User: The target is the regulatory LuxR family protein from Rubrivivax gelatinosus.

Target sequence: MRAVAPRLETLSAREREVMAFVVAGHTSKEIARRLGISPLTVRKHRENLMRKLEVATTARLVALVGPRAGACG

Starting antibody Fv, numbered sequentially along each chain: VH: QVQLQESGPGLVKPSETLSLTCTVSGFSVSSYDWSWIRQPPGKGLEWIGYIDSSGSTDFHSPLKSRVTISVDTSKNQFSLKLSSVTAADTAVYYCAKQKRVKNSLFILRLGFDYWGQGTLVTVSS VL: DIQMTQSPSSLSASVGDRVTITCRASENIGNFLAWYQQKQGKAPKLLLYAADSLEDGVPSRFSGSGSGTDYTLTISSLQPEDFATYFCQHYLIPPPTFGQGTKLEIK

Structure prediction before any mutation:
């Protein structure tokens, strides 16, 4: 198994919530309103989860953990 | 050959605890995520909760205070207990396996690819 | 939480017809959507996952489309074994929720 699977388990509950909404295509403003927190706090969670998963872009995050993850070309 | 099979009493008295077991064949119970889902007669499907491969659980919030889901790896089973039942808990109860995409590291769920045949539990005096 | 609303609640159709069933989520679910077929007295059977990915063993006359909040199941040429109730379901985040169902009856 790749090292990424254990890193998914290091995400906090809040980071997992933010990850799900980001992968679904929600904006930081929409996520902030849904979670009752500031857009700045959402950005921080987004940066943290992306660092923990070693992805630099939302597109790579979606490829890694989205509903079609693991479906190679 | 993959099979999920629910077992337990079909009749439960009000205020008592509903207890069901799902026996899993063809997969290790410790390798996947498992859910309980119910369907009241003539109505839609309601997810009750899950237990994941690490033993962590989560439940539909209205049921959370009354629900326990557990695993017995030696028997390759997982179980549901729902306490303090009323007539509203009368339903067909299904155990189900969470689908995983091949080679996916994704922890979000894509639906349920294997289901037991279901067992009716009636709550009545 | 996320609500799933199906349309229509029921429909009648003939063998050979093209049938569409729609599903609307109360918020963007990013293609984390599954479709099930349930015959009377039986457990649901998974037809499609990830909005448009066909489960192994499901006939190719079943297809899915849509994005965001709006999704569609299509049966391109209805067969006698396709008369059943169909459910959509999201699983973006817990709790997964199901549409109320669409009963497909023979005309």

Reply: All structures and binding effects discussed here are computational predictions, not experimental measurements.

User: What happens with N to K at position 28 of VL?

Reply: This candidate far outperforms the starting design in silico and becomes the best design so far. VL N28, in CDR-L1, hydrogen bonds to the backbone of target A24, and both rests against target H26 and bonds to it through its own backbone. K28 keeps the H26 contacts, bonds to the backbone of target G25 instead of A24, and adds a salt bridge to target E30. The longer, positive side chain probably helps by reaching that acid. The pose also shifts, bringing VH L108 against target V65 and letting VL S53 bond to target R68.

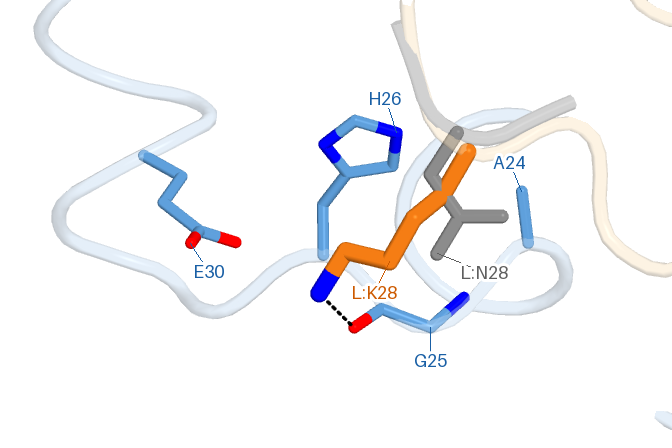
VL N to K at position 28, with the old side chain gray, the new one orange, and target A24, G25, H26 and E30 blue. Only one of the repeated predictions is pictured each time, with dashes for its possible hydrogen bonds; the discussion ignores those that don't recur across predictions.

User: What about V to N at position 101 and N to M at position 103 of VH, with N to D at position 31 of VL?

Reply: Together they are expected to enhance affinity, and all are carried forward. In CDR-H3, N101 trades valine's packing against target G70 and A71 for a hydrogen bond to the backbone of target A69, while M103 meets target G70, where asparagine had no lasting partner. VL N31 only grazes target P67, whereas D31 forms a salt bridge with target R68, which loses its bond to VL S53. Charge pairing plausibly contributes, but no change is isolated.

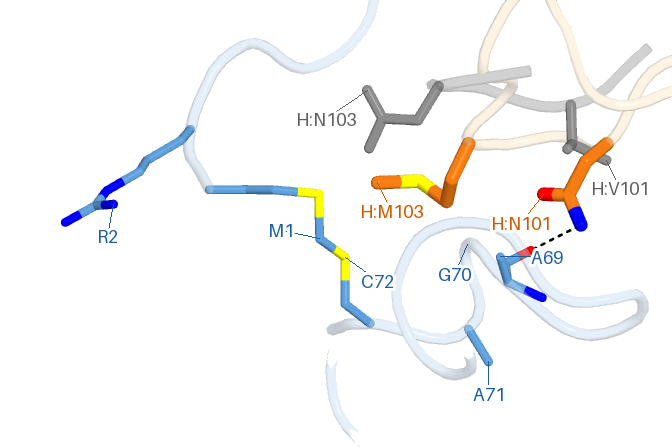
VH V to N at position 101 and N to M at position 103, near target A69, G70, A71 and C72.

User: And F to D at position 32 of VL?

Reply: It is predicted to be highly deleterious, so F32 stays. The ring lies against target V23, G66 and P67, and with aspartate the binder cannot be placed reliably. A short, charged side chain is probably a poor match for this nonpolar patch.

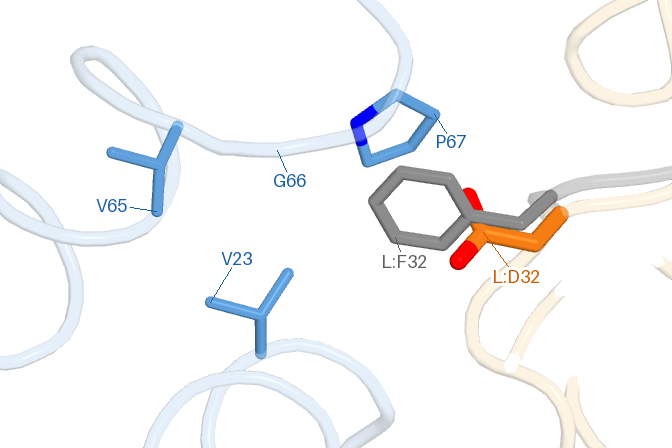
VL F to D at position 32, beside target V23, V65, G66 and P67.

User: How does K to L at position 99 of VH fare alongside I to V at position 93 of VL?

Reply: The pair is predicted to be beneficial and joins the best design so far. Neither residue at VH position 99 holds the target steadily, and VL V93, in CDR-L3, sits against target F21 as isoleucine did. The contacts do not explain the gain.

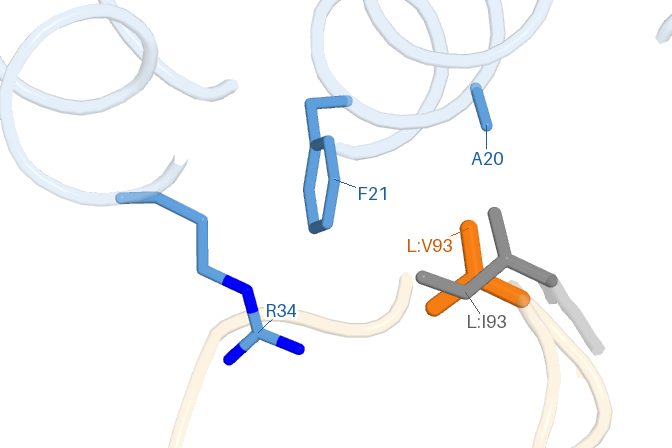
VL I to V at position 93, with target A20, F21 and R34.

User: What does K to R at position 102 of VH do?

Reply: It is predicted to be neutral and is not kept. VH K102 has no persistent partner in this pose, and arginine, carrying the same charge, only brushes target G70 and C72.

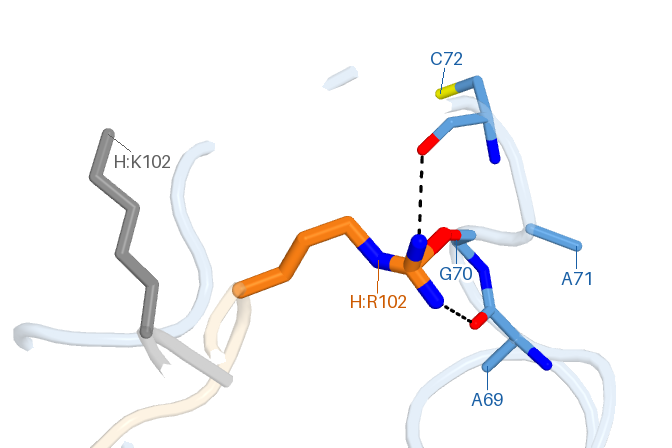
VH K to R at position 102, near target A69, G70, A71 and C72.

User: And V to L at position 93 of VL?

Reply: This candidate performs about as well in silico as the best design so far, which keeps V93. Leucine still meets target F21, although neighboring VL L92 loses its contact with that ring. The site seems to accept several aliphatic side chains.

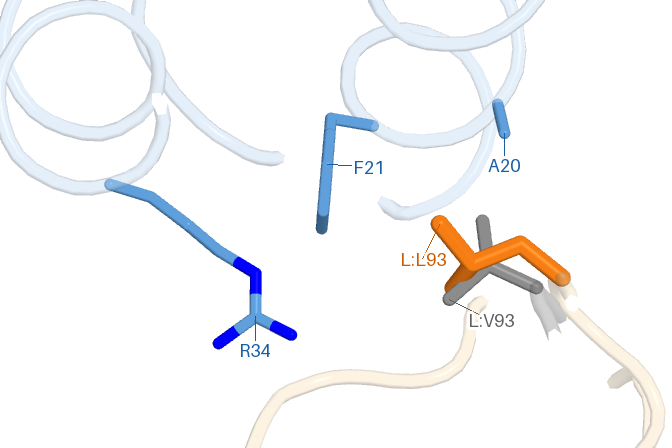
VL V to L at position 93, with target A20, F21 and R34.

User: What about L to W at position 105 of VH with A to S at position 51 of VL?

Reply: The pair is predicted to be tolerated, without gain, and is not adopted. VH L105 nestles against target L8, which the bulkier tryptophan only skims. VL position 51 stays at the fringe of target R68, so the added hydroxyl appears to offer little.

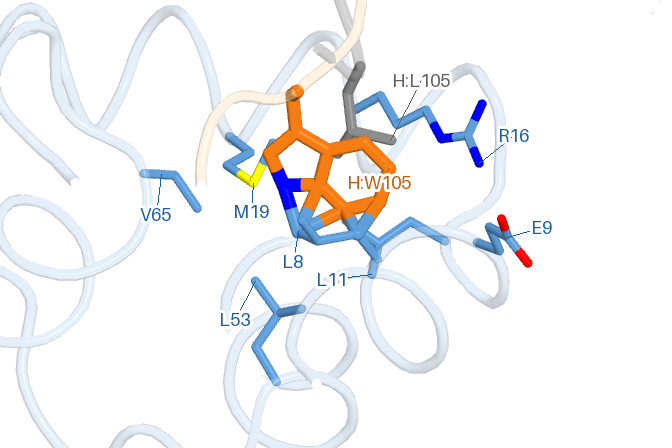
VH L to W at position 105, among target residues including L8, R16, M19 and V65.

User: How about R to L at position 109 of VH with D to Y at position 31 of VL?

Reply: These are predicted to destabilize the complex greatly, and neither is kept. VH position 109 has no steady partner either way. VL Y31 gives up aspartate's salt bridge to target R68 and makes only glancing contact with it and target P67. The pose shifts, and the backbone of VL A50 loses its hydrogen bond to R68. A looser grip on that arginine is a likely cause, though the VH change may contribute.

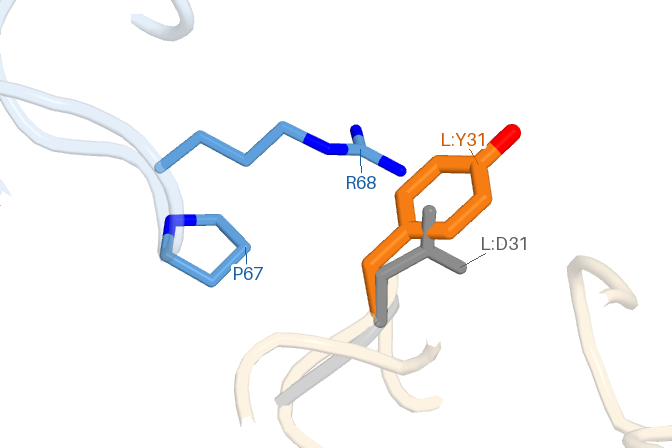
VL D to Y at position 31, beside target P67 and R68.

User: What if VH takes L to W at position 105 and R to K at position 109?

Reply: Affinity is expected to stay about the same, so the best design so far stands. VH W105 leans on target V4 where leucine met target L8, and VH K109, like arginine, finds no regular partner. The salt bridge from VL K28 to target E30 disappears, suggesting that it is dispensable here or that its loss is offset.

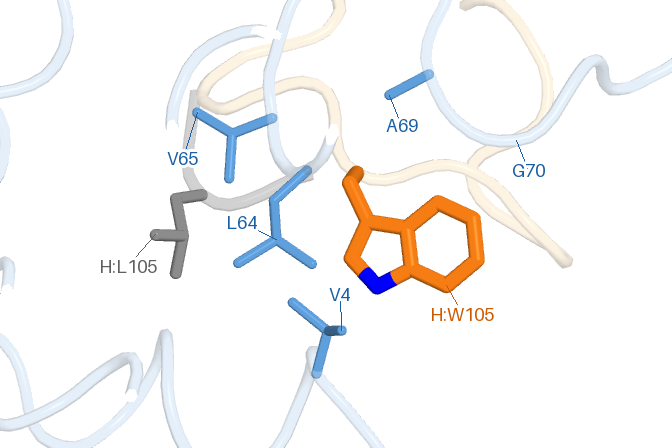
VH L to W at position 105, with the old binder laid onto the new pose, near target V4, L64 and V65.

User: And L to K at position 92 of VL?

Reply: This is predicted to be severely damaging and is dropped. VL L92 covers A20, F21 and A24 on a target helix, and the lysine candidate yields no dependable pose. Burying a charge on that hydrophobic face is probably costly.

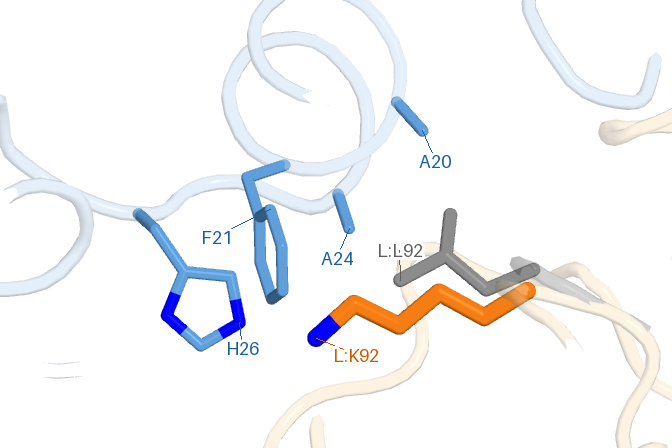
VL L to K at position 92, with target A20, F21, A24 and H26.

User: What about F to Y at position 32 of VL?

Reply: It is expected to reduce affinity, so phenylalanine remains. Tyrosine keeps the ring's contacts with target V23, G66 and P67 and adds a hydrogen bond to the backbone of target V65. The contacts alone do not explain the loss, but the bond may not repay the cost of stripping water from the hydroxyl.

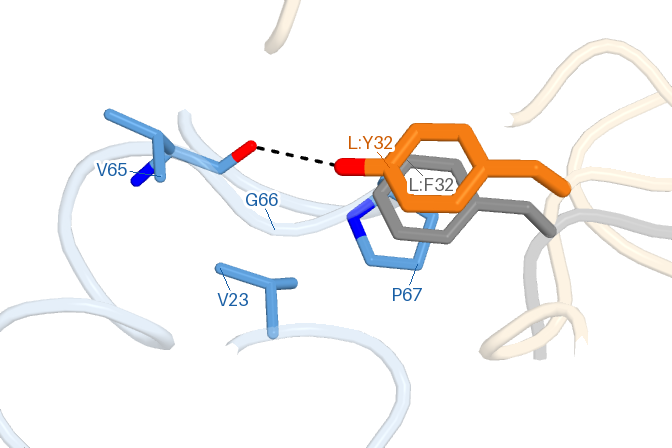
VL F to Y at position 32, beside target V23, V65, G66 and P67.

User: How does G to V at position 30 of VL fare?

Reply: It underperforms the best design so far by a wide margin in silico and is discarded. VL G30 lies just within reach of target V23, A24 and P67, and with valine the binding arrangement is uncertain. There may be no room for a branched side chain, or CDR-L1 may need glycine's backbone freedom.

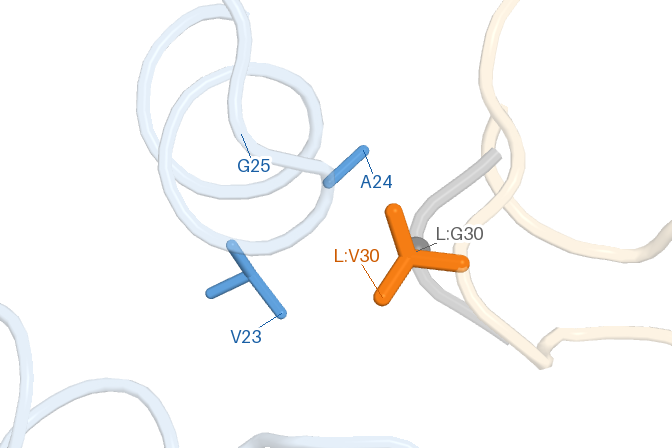
VL G to V at position 30, next to target V23, A24 and G25.

User: What about F to R at position 106 and R to Y at position 109, both in VH?

Reply: The combination is predicted to be advantageous and becomes the best design so far. VH F106 rests on target M19 and A20, whereas R106 forms a salt bridge with target E9 and bonds through its backbone to target R16. VH Y109, replacing an unengaged arginine, hydrogen bonds to the backbone of target V65 and G66 and lies over target A69 and G70. As the pose shifts, VH K97 bonds to the backbone of target G73, and VH L99 meets target A71 and C72. A broader hold on the target's C-terminal tail may explain the gain, but neither change can be credited alone.

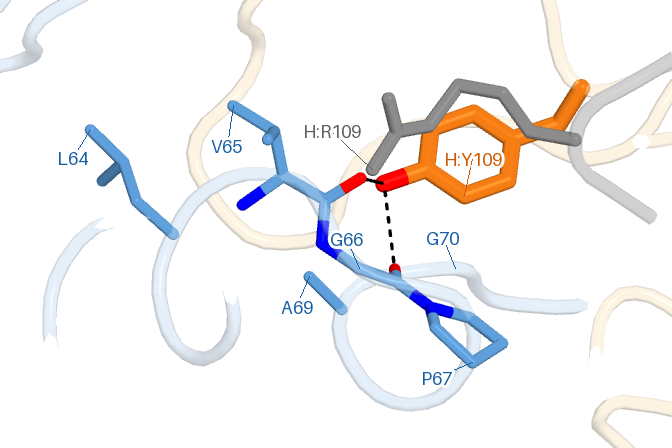
VH R to Y at position 109, among target residues including V65, G66, A69 and G70.

User: And K to F at position 102 of VH, with F to Y at position 32 and A to M at position 50 of VL?

Reply: This set is expected to reduce affinity sharply and is left behind. VH K102 now bonds to the backbone of target R68 and A69 and runs along target A69 to A71, all of which phenylalanine forfeits. VL Y32 again bonds to target V65 but loses G66, and VL M50 keeps alanine's contact with target P67 but not R68. The binder shifts, taking VH K97 and L99 off the tail. Y32 is unfavorable alone, and releasing the tail probably adds to the cost.

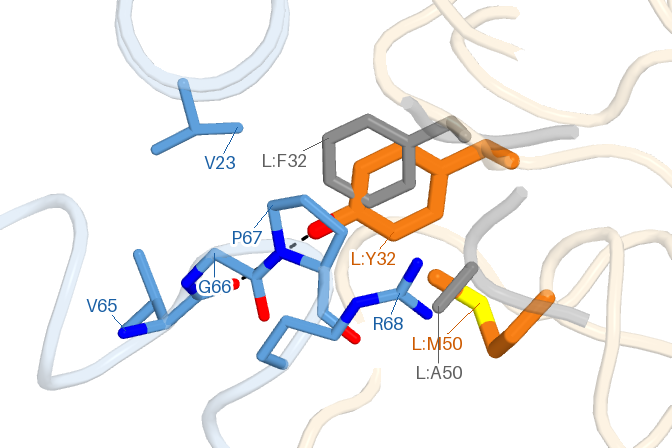
VL F to Y at position 32 and A to M at position 50, with target V23, V65, G66, P67 and R68.

User: What happens with I to Y at position 107 and Y to L at position 114 of VH, plus Y to F at position 49 of VL?

Reply: The candidate underperforms in silico, and none of these is kept. VH I107 fits against target L8 and V65, while the larger tyrosine merely grazes target R16 and M19. VH L114 loses a faint contact with target G73, and VL F49, in the framework, loses tyrosine's contact with target C72. The pose moves, and although VH M103 gains target V4, VH K97 and L99 leave the tail. Poorer packing at either site could be responsible.

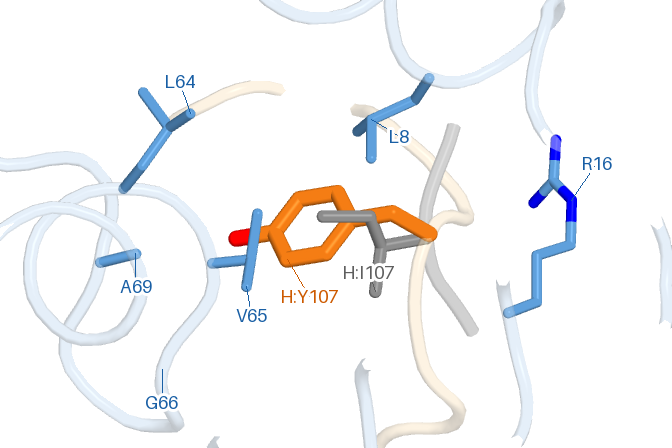
VH I to Y at position 107, near target residues including L8, R16, L64 and V65.

User: And K to L at position 97 with R to S at position 100, both in VH?

Reply: The pair is predicted to destabilize the complex and is not carried forward. VH K97 bonds to the backbone of target G73, and VH R100 to that of target A71, C72 and G73. Neither replacement stays engaged. In the altered pose, VH L99 leaves the tail and VH N101 loses a bond to the backbone of target L64. Long, positive side chains probably suit the exposed oxygens at the chain's end.

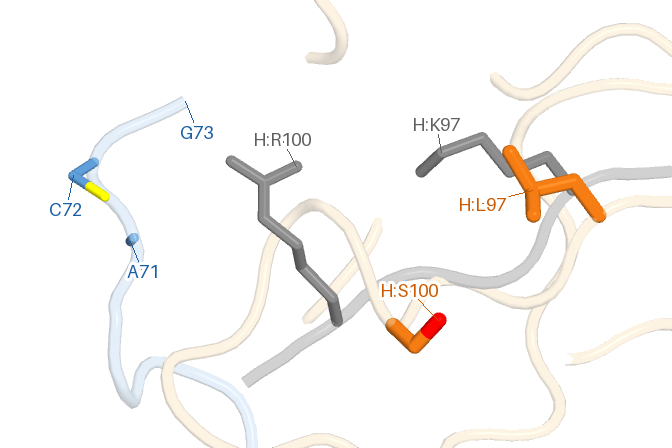
VH K to L at position 97 and R to S at position 100, with target A71, C72 and G73.

User: Which design is best overall, and what does this target want from a binder?

Reply: The best is the candidate that introduces VH R106 and Y109, and it far outperforms the start in silico, with a confidently modelled interface. It also carries VH L99, N101 and M103 and VL K28, D31 and V93.

Its sequence: VH: QVQLQESGPGLVKPSETLSLTCTVSGFSVSSYDWSWIRQPPGKGLEWIGYIDSSGSTDFHSPLKSRVTISVDTSKNQFSLKLSSVTAADTAVYYCAKQLRNKMSLRILYLGFDYWGQGTLVTVSS VL: DIQMTQSPSSLSASVGDRVTITCRASEKIGDFLAWYQQKQGKAPKLLLYAADSLEDGVPSRFSGSGSGTDYTLTISSLQPEDFATYFCQHYLVPPPTFGQGTKLEIK

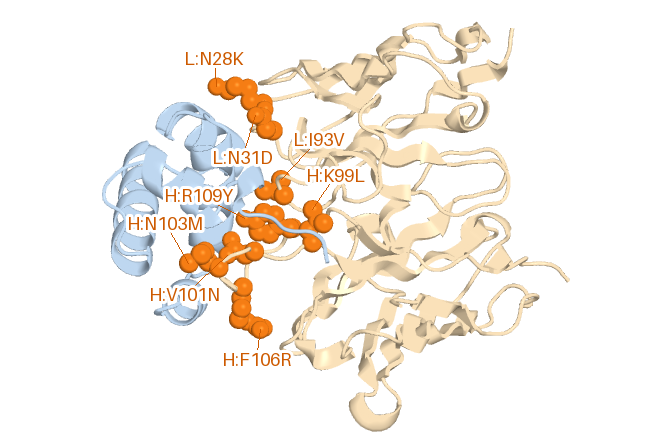
The whole final complex, with the target pale blue, the binder pale orange and side chains that differ from the start as orange spheres.

The predictions favor nonpolar side chains on the target's hydrophobic patches: VL F32 on target V23, G66 and P67, VL L92 and V93 around target F21, and VH L105 and I107 around target L8. Nearby they favor complementary charges, with VL E27, K28 and D52 facing target R34, E30 and R68, respectively, and VH R106 facing target E9. They also favor a CDR-H3 that grips the target's C-terminal backbone through hydrogen bonds from K97, R100, N101, K102 and Y109, though that evidence comes from combined changes.

They disfavor aspartate or even tyrosine at VL position 32, lysine at VL position 92, valine in place of VL G30, and combinations that loosen the hold on target R68 or the tail.